# Shaping an antibody against a head decoration protein

How do you grip a surface where charged side chains alternate with alanines and exposed backbone? Charges invite salt bridges, but pairing them means stripping away water, and the small residues between them leave little to hold.

Our target is a head decoration protein from Rhizobiaceae: MVYTAPKLAGNFVLVEVHEILSRDEYTLKQDAAEYKVGTLVISEYATGAKTGKYVRATQTLVDAEAGADFAVVFDNVDASAADTKAAVFHQLGVVKGANLVLDASITVAETKALLAKQTIKVL

We start from this antibody Fv: VH: QVQLQQPGAELVKPGASVKLSCKASGYTFTDYRIHWVKQRPGHGLEWIGEIFPKYGAANYNEKIQKKATLTADKSSSTAFMQLSSLTSEDSAVYYCARGLSGRKLDVWGAGTTVTVSS VL: DILLTQSPAILSVSPGERVSFSCRASQSVLLYLHWYQQRTNGSPRLLIKYAEILMSGIPSRFSGSGSGTDFTLSINSVESEDIANYYCQQGYSLPVTFGSGTKLEIK

In silico complex, binder last:
């Protein structure tokens, strides 16, 4: 019998100032693929304004909207059926870069700069 | 290949206006900002402003006398800067550049040299 | 407005030497500091984004470091093609601002 250890919620968090400040509930846009713990998400824009939903960050999305904000998915989320509210880590702490789940177009090095504006250090 | 094309030179008289063009190719024009930067001989780089072609929204350097009006034509993938009431202080090279997140200017035009002379 | 102070105004070095360019911001720009090269009669070229990330196609002899207010661009072995003006630029807040530039000369 082979056992695979489950991935733990918040496994990317090294330091948080306080969970009430550092975590929030965001709406993740419907996606056939599961949002894994550690997934970097970016605010969605439509018609020049944030929609209130978050999608997987890609280099193209990062570069298109200077006012976009980011978050890191705190636990695995199945949003295959609908847009889904989920816990995210969005400010005031330190995260382990190796535990982030990044689109192939984004490096940990660039993520360090992106998250700095939200007072998130990436190690 | 991402490119920004600018005409090489404009000769204008004091008091006149000029409309500088910046034609984009090799990318989706409406997805990125276009910045404009002035460079006079012996002076460094001075940011004039930016426009987001998707919405036509512009931001300007408020410390500089309002000389510039930024527009964009989505159908021709072209950004424009109109400079008005020109004086000798406006003689410079004017660059357009594509702006990315973090306000990085990753691709620059060759610049248009504006000469204001009587 | 965020003032970027570059020093020195001119660097004169021999081929193969290590050179460093300084850029100091009047207030923190986090990592939103970018470096540009401008050769005589050329357009600026983005060398380094976010203080330390080398742009594709830029030789590895270029490097950047710093955060907050204090930033450095380095060339570990200067070549004749590196003769240019070098500018820092902050993208943290509007208005976008550039440093006054440092001219690199080879002697």
């Amino acid at each position: 019998m082979v056992y695979t250890a489950p991935k733990l919620a918040g496994n990317f968090v090294l330091v948080e100032v306080h969970e009430i400040l550092s975590r929030d509930e965001y709406t993740l846009k419907q996606d056939a693929a599961e949002y894994k713990v550690g997934t970097l998400v970016i605010s969605e824009y439509a018609t020049g304004a944030k929609t209130g939903k978050y999608v997987r960050a890609t280099q193209t999305l990062v570069d298109a909207e200077a006012g976009a904000d980011f978050a890191v998915v705190f636990d695995n989320v199945d949003a295959s059926a609908a847009d889904t509210k989920a816990a995210v880590f969005h400010q005031l702490g330190v995260v382990k870069g190796a535990n982030l789940v990044l689109d192939a177009s984004i490096t940990v090095a660039e993520t360090k700069a992106l998250l700095a504006k939200q007072t998130i250090k990436v190690l | 290949q991402v490119q920004l094309q600018q005409p090489g030179a404009e000769l204008v008289k004091p008091g006149a206006s000029v409309k500088l063009s910046c034609k984009a190719s090799g990318y989706t024009f409406t997805d990125y900002r276009i910045h404009w930067v002035k460079q006079r001989p012996g002076h460094g780089l001075e940011w004039i402003g930016e426009i987001f072609p998707k919405y036509g929204a512009a931001n300007y350097n408020e410390k500089i006398q309002k000389k510039a009006t930024l527009t964009a034509d989505k159908s021709s993938s072209t950004a424009f800067m109109q400079l008005s009431s020109l004086t000798s202080e406006d003689s410079a090279v004017y660059y357009c550049a594509r702006g990315l997140s973090g306000r990085k200017l990753d691709v620059w035009g060759a610049g248009t040299t504006v000469t204001v002379s009587s | 407005d965020i003032l970027l102070t570059q020093s020195p105004a001119i660097l004169s070095v021999s081929p193969g030497e290590r050179v460093s360019f300084s850029c100091r911001a009047s207030q923190s720009v986090l990592l939103y500091l970018h470096w540009y090269q401008q050769r005589t009669n050329g357009s600026p070229r983005l060398l380094i984004k976010y203080a330390e990330i080398l742009m594709s196609g830029i030789p590895s002899r270029f490097s950047g470091s710093g955060s907050g207010t204090d930033f450095t661009l380095s060339i570990n072995s200067v070549e004749s093609e590196d003769i240019a003006n070098y500018y820092c630029q902050q993208g943290y807040s509007l208005p976008v601002t550039f440093g006054s530039g440092t001219k690199l000369e080879i002697k």

Residues are numbered sequentially along each chain, rather than by an antibody convention. Every structure and binding outcome here comes from computation, with nothing measured.

In the starting model, the heavy chain covers target V62 to E65 and a loop at T47 and G48, while the light chain lies along the helix from A109 to K117. Each round alters the current lead and is compared with it.

## The first heavy-chain loop and the edge at K117

Round one makes heavy-chain D31V and Y32P. Following these substitutions, the target is predicted to be bound less well. D31 only grazes target A64, but Y32 rests against D63 and A64. Proline removes that ring and constrains the backbone, which may disturb the loop. The variant has no reliable pose in which to check this, and we keep the starting design.

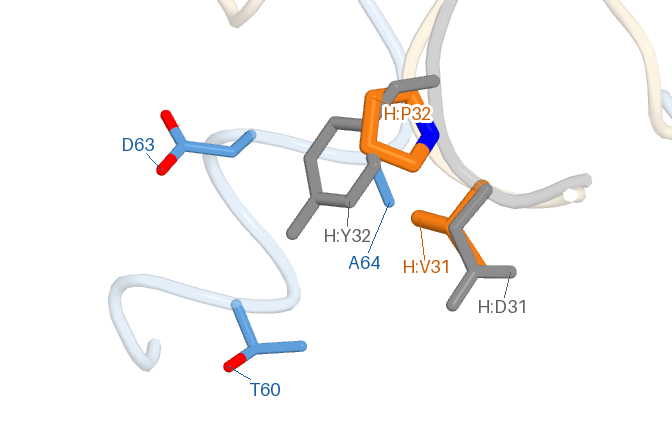
Heavy-chain D31V and Y32P near target T60, D63 and A64, with old side chains gray, new ones orange and target residues blue. Only one of the repeated predictions is pictured each time, with dashes for its possible hydrogen bonds; the text follows the consensus of the predictions, so the two can differ.

Round two pairs heavy-chain R33I with light-chain Y92W. Predicted binding afterwards is much weaker. In the lead, R33 just brushes target A66, and Y92 lies against K117. Losing a charge or enlarging the ring could each matter, but the variant's placement is too uncertain to tell.

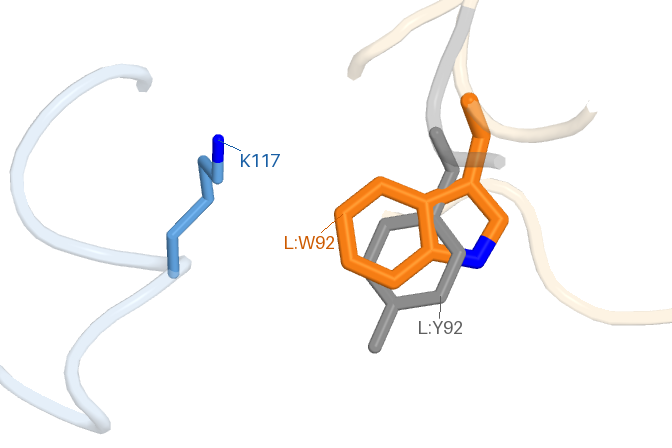
Light-chain Y92W beside target K117.

Round three combines heavy-chain R103L and light-chain Y92L. This binder is likely far tighter, by prediction, and becomes the current lead. R103 sat close to target K117, positive against positive; the leucine has no persistent contact, so relief of repulsion is a plausible explanation. L92 still packs against K117. Heavy-chain S101 gains a hydrogen bond between its backbone and that of target D63, though some packing on V62 and E65 goes. We cannot divide the credit between the substitutions.

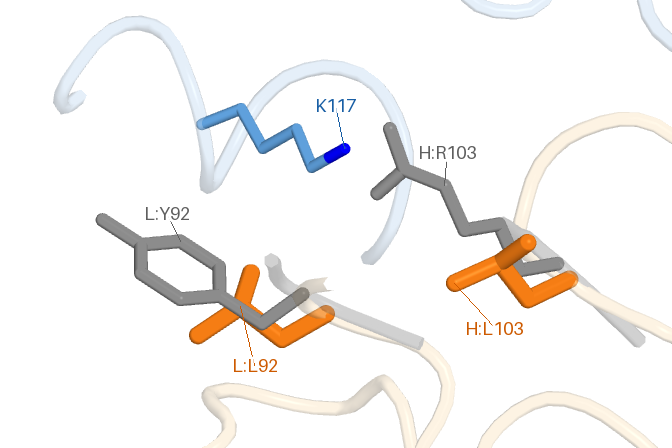
Light-chain Y92L and heavy-chain R103L with target K117.

## The rim of the interface

Round four brings heavy-chain Y32W and Y55H with light-chain L31Y and E52R. The set appears detrimental to predicted binding. W32 keeps the packing on target D63 and A64, and Y31 adds A116 to its contacts with K112 and A113. But H55 gives up the tyrosine's packing and backbone hydrogen bonds at T47 and G48, and R52 puts a positive charge near target K112. Heavy-chain K54 also loses its salt bridge to E65. These costs may outweigh the added packing.

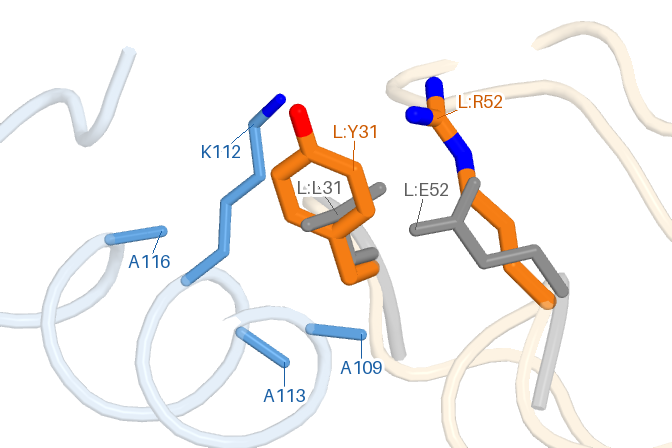
Light-chain L31Y and E52R with target A109, K112, A113 and A116.

Round five makes heavy-chain D31N, K54G, A57S and K104S. The variant is expected to gain affinity, and we carry all four forward. N31 now packs against target T60, while position 57 has no lasting contact before or after. Nearby, heavy-chain F52 settles on A64 and S101 regains packing on V62, although some other contacts slip. Notice that removing the lysines sacrifices salt bridges to target E65 and D63. Perhaps those exposed pairs barely repay the cost of shedding water; in this combination, at least, they are dispensable.

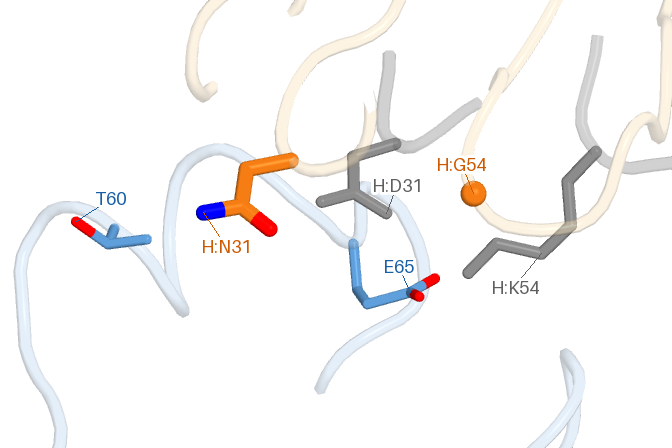
Heavy-chain D31N and K54G with target T60 and E65.

## The helix face and the loop at T47

Round six tries heavy-chain F52Y and light-chain Y50L. The pair greatly weakens modelled binding. Y52 only skims target A64 and E65, where phenylalanine packed on A64. L50 still meets E110 and A113, but heavy-chain S101 loses hydrogen bonds to D63 and E110. The original rings may help seat both chains.

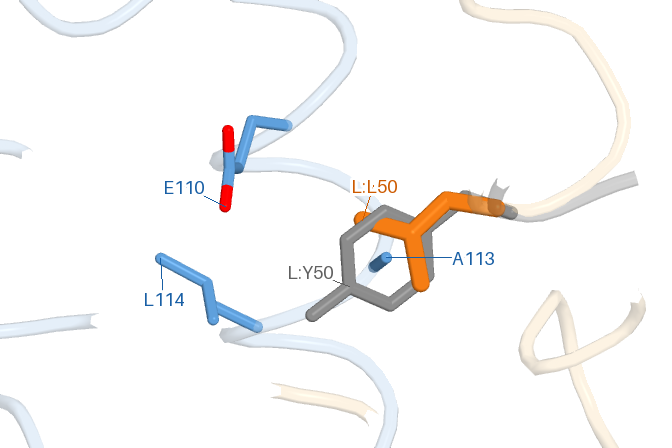
Light-chain Y50L with target E110, A113 and L114.

Round seven makes heavy-chain R33D and Y55F. Following this, the target should be bound far less well, according to the prediction. In the current lead, R33 forms a salt bridge with target E65, and Y55 hydrogen-bonds to it while covering T47 and G48. Aspartate would face a like charge, and phenylalanine lacks the hydroxyl. That remains inference, since no dependable pose emerges.

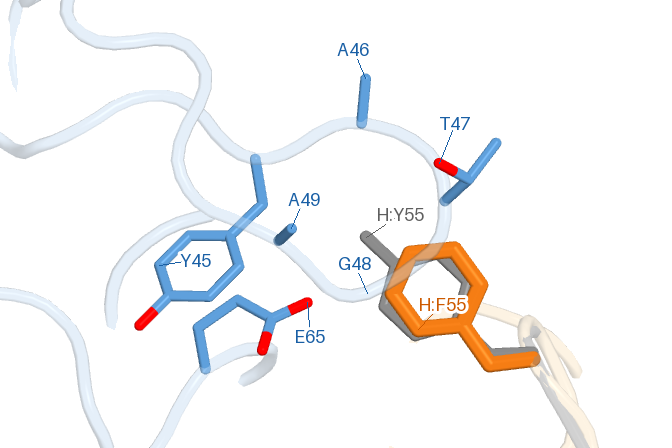
Heavy-chain Y55F, with the variant laid onto the earlier design's pose, near target Y45 to A49 and E65.

Round eight combines heavy-chain Y32F, Y55V and G99N with light-chain K49R. Computed binding is much weaker. F32 still packs on target D63, R49 preserves the salt bridge to E110, and N99 adds a hydrogen bond to the D63 backbone. The visible loss is at V55, which reaches T47 but neither G48 nor E65. That makes it a suspect, though it is not tested alone.

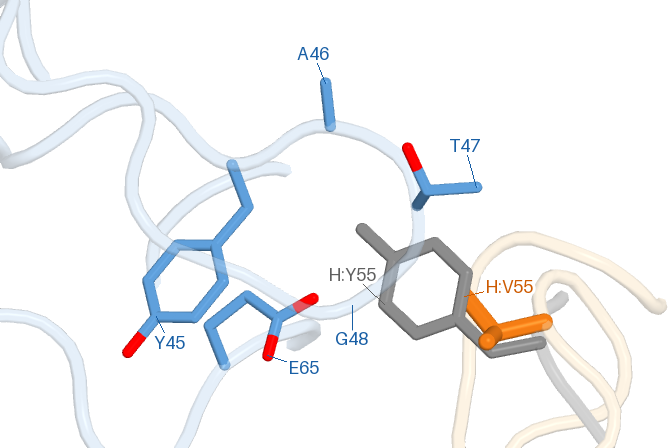
Heavy-chain Y55V with target Y45 to G48 and E65.

Round nine makes heavy-chain F52N and light-chain L30Y, Y50R and I53Y. The prediction is a far looser binder. All four original residues provide packing: F52 on target A64, L30 on A116 and K117, Y50 on E110 and A113, and I53 on A109 and E110. Changing their size and polarity together may spoil the fit, but we get no trustworthy pose.

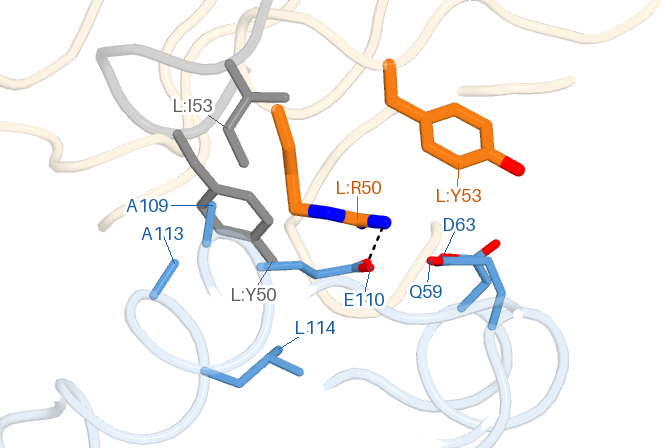
Light-chain Y50R and I53Y with target Q59, D63, A109, E110, A113 and L114.

Round ten pairs heavy-chain F52L with light-chain Y50S. This appears strongly detrimental in the model. L52 no longer holds target A64, and the small S50 scarcely reaches A113. Heavy-chain S101 again loses hydrogen bonds to D63 and E110, which suggests that it depends on one or both rings for its position.

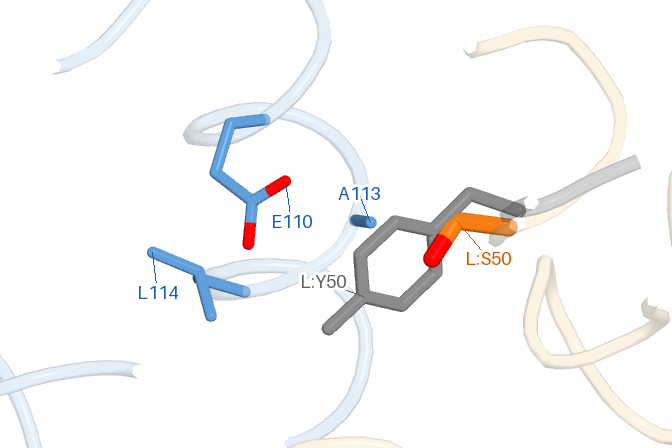
Light-chain Y50S with target E110, A113 and L114.

## Around E65, A66 and the helix end

Round eleven makes heavy-chain Y55E and light-chain Y32F. The variant is predicted to lose a great deal of affinity. E55 keeps only the contact with target G48, and its negative charge is a poor partner for E65. F32 still packs on A113 and K117, but without a hydroxyl it cannot hydrogen-bond to the A113 backbone. Either loss could contribute.

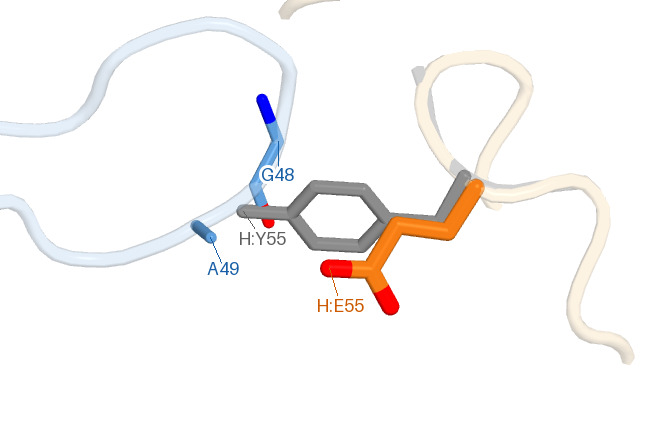
Heavy-chain Y55E, with the old binder laid onto the new pose, near target G48 and A49.

Round twelve makes heavy-chain L103Y and light-chain L92F. Together they improve predicted binding and give us a new lead. Y103 packs on target A66, which leucine only grazed. F92 keeps the packing on K117 and adds a hydrogen bond through its own backbone. Heavy-chain S101 gives up a hydrogen bond to D63, but the larger, uncharged rings seem to fill this edge better.

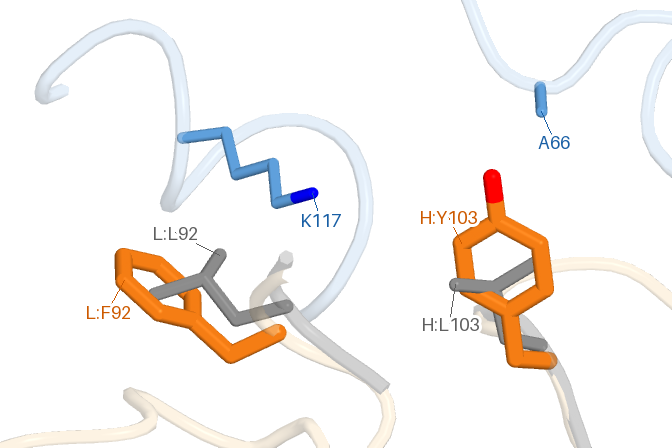
Light-chain L92F and heavy-chain L103Y with target A66 and K117.

Round thirteen pairs heavy-chain Y55M with light-chain Y32F. Following these, we expect the target to be bound far worse. Methionine touches target G48 but loses T47 and E65, and F32 again lacks the bond to the A113 backbone. Heavy-chain N31, R33 and F52 also lose contacts at T60 and A64. An uncharged replacement at 55 therefore does not rescue the pairing, though we still cannot separate the two tyrosines.

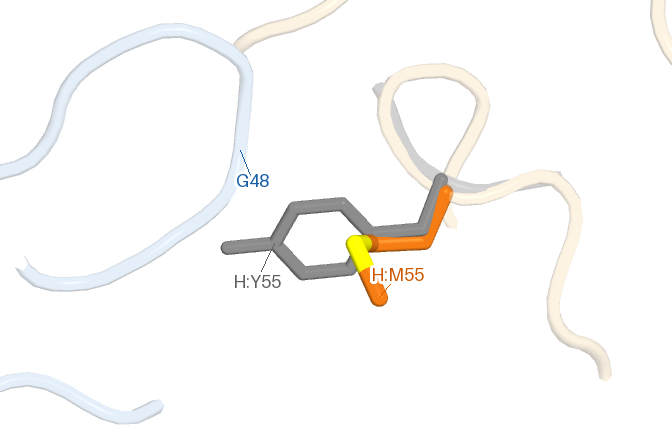
Heavy-chain Y55M, with the old binder laid onto the new pose, near target G48.

Round fourteen makes light-chain L30G and F92Y. Modelled binding is much weaker. Y92 keeps the phenylalanine's contacts with target K117, whereas glycine abandons the packing on A116 and K117. Light-chain Y32 also loses its hold on A113, so L30 may brace its neighbour as well as covering the helix.

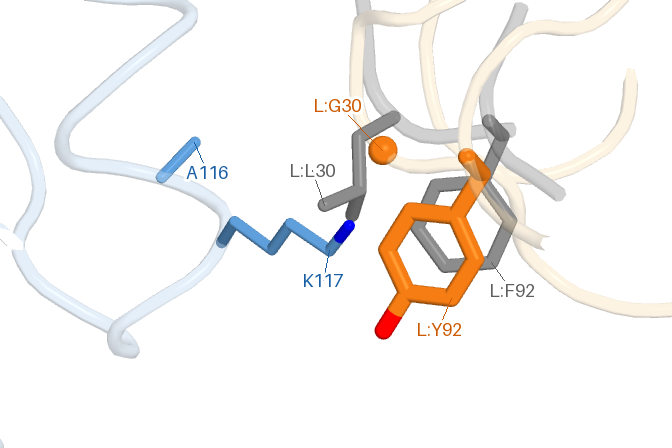
Light-chain F92Y and L30G with target A116 and K117.

## The whole interface

The best design is the lead from round twelve, predicted to bind far better than the start, with a confidently modelled interface. It carries heavy-chain D31N, K54G, A57S, R103Y and K104S, plus light-chain Y92F.

Its sequence is: VH: QVQLQQPGAELVKPGASVKLSCKASGYTFTNYRIHWVKQRPGHGLEWIGEIFPGYGSANYNEKIQKKATLTADKSSSTAFMQLSSLTSEDSAVYYCARGLSGYSLDVWGAGTTVTVSS VL: DILLTQSPAILSVSPGERVSFSCRASQSVLLYLHWYQQRTNGSPRLLIKYAEILMSGIPSRFSGSGSGTDFTLSINSVESEDIANYYCQQGFSLPVTFGSGTKLEIK

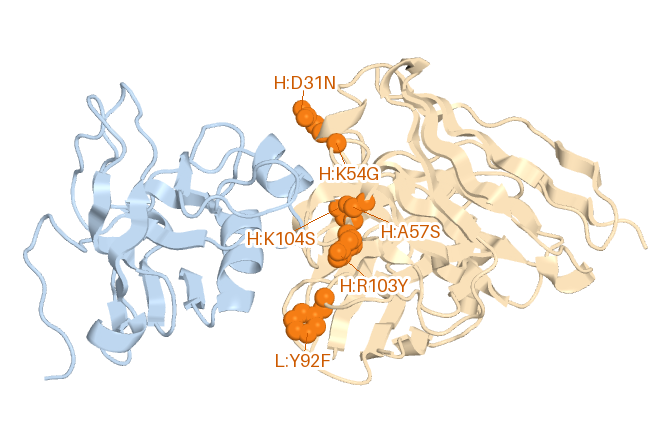
The final complex, with the target pale blue, the binder pale orange and side chains that differ from the start as orange spheres.

So what does this target want? Remembering that the substitutions all come in groups, the predictions favor uncharged packing with well-placed hydrogen bonds. On the heavy chain, that means Y55 spanning target T47, G48 and E65, and rings at 32, 52 and 103 against D63, A64 and A66. Small polar side chains suit the rest: N31 against T60, and S101 bonding to D63 and E110.

On the light chain, they favor aliphatic L30, L31 and I53 along the helix, Y50 over E110 and A113, Y32 with its hydroxyl at the A113 backbone, and F92 against K117.

Charge is favored selectively. Light-chain K49 pairs with target E110 and heavy-chain R33 bonds to the A64 backbone, while the heavy-chain lysines at 54 and 104 can go. The predictions argue against positive groups near target K112 or K117, acids near E65, and trimming away the rings and the leucine that cover this surface.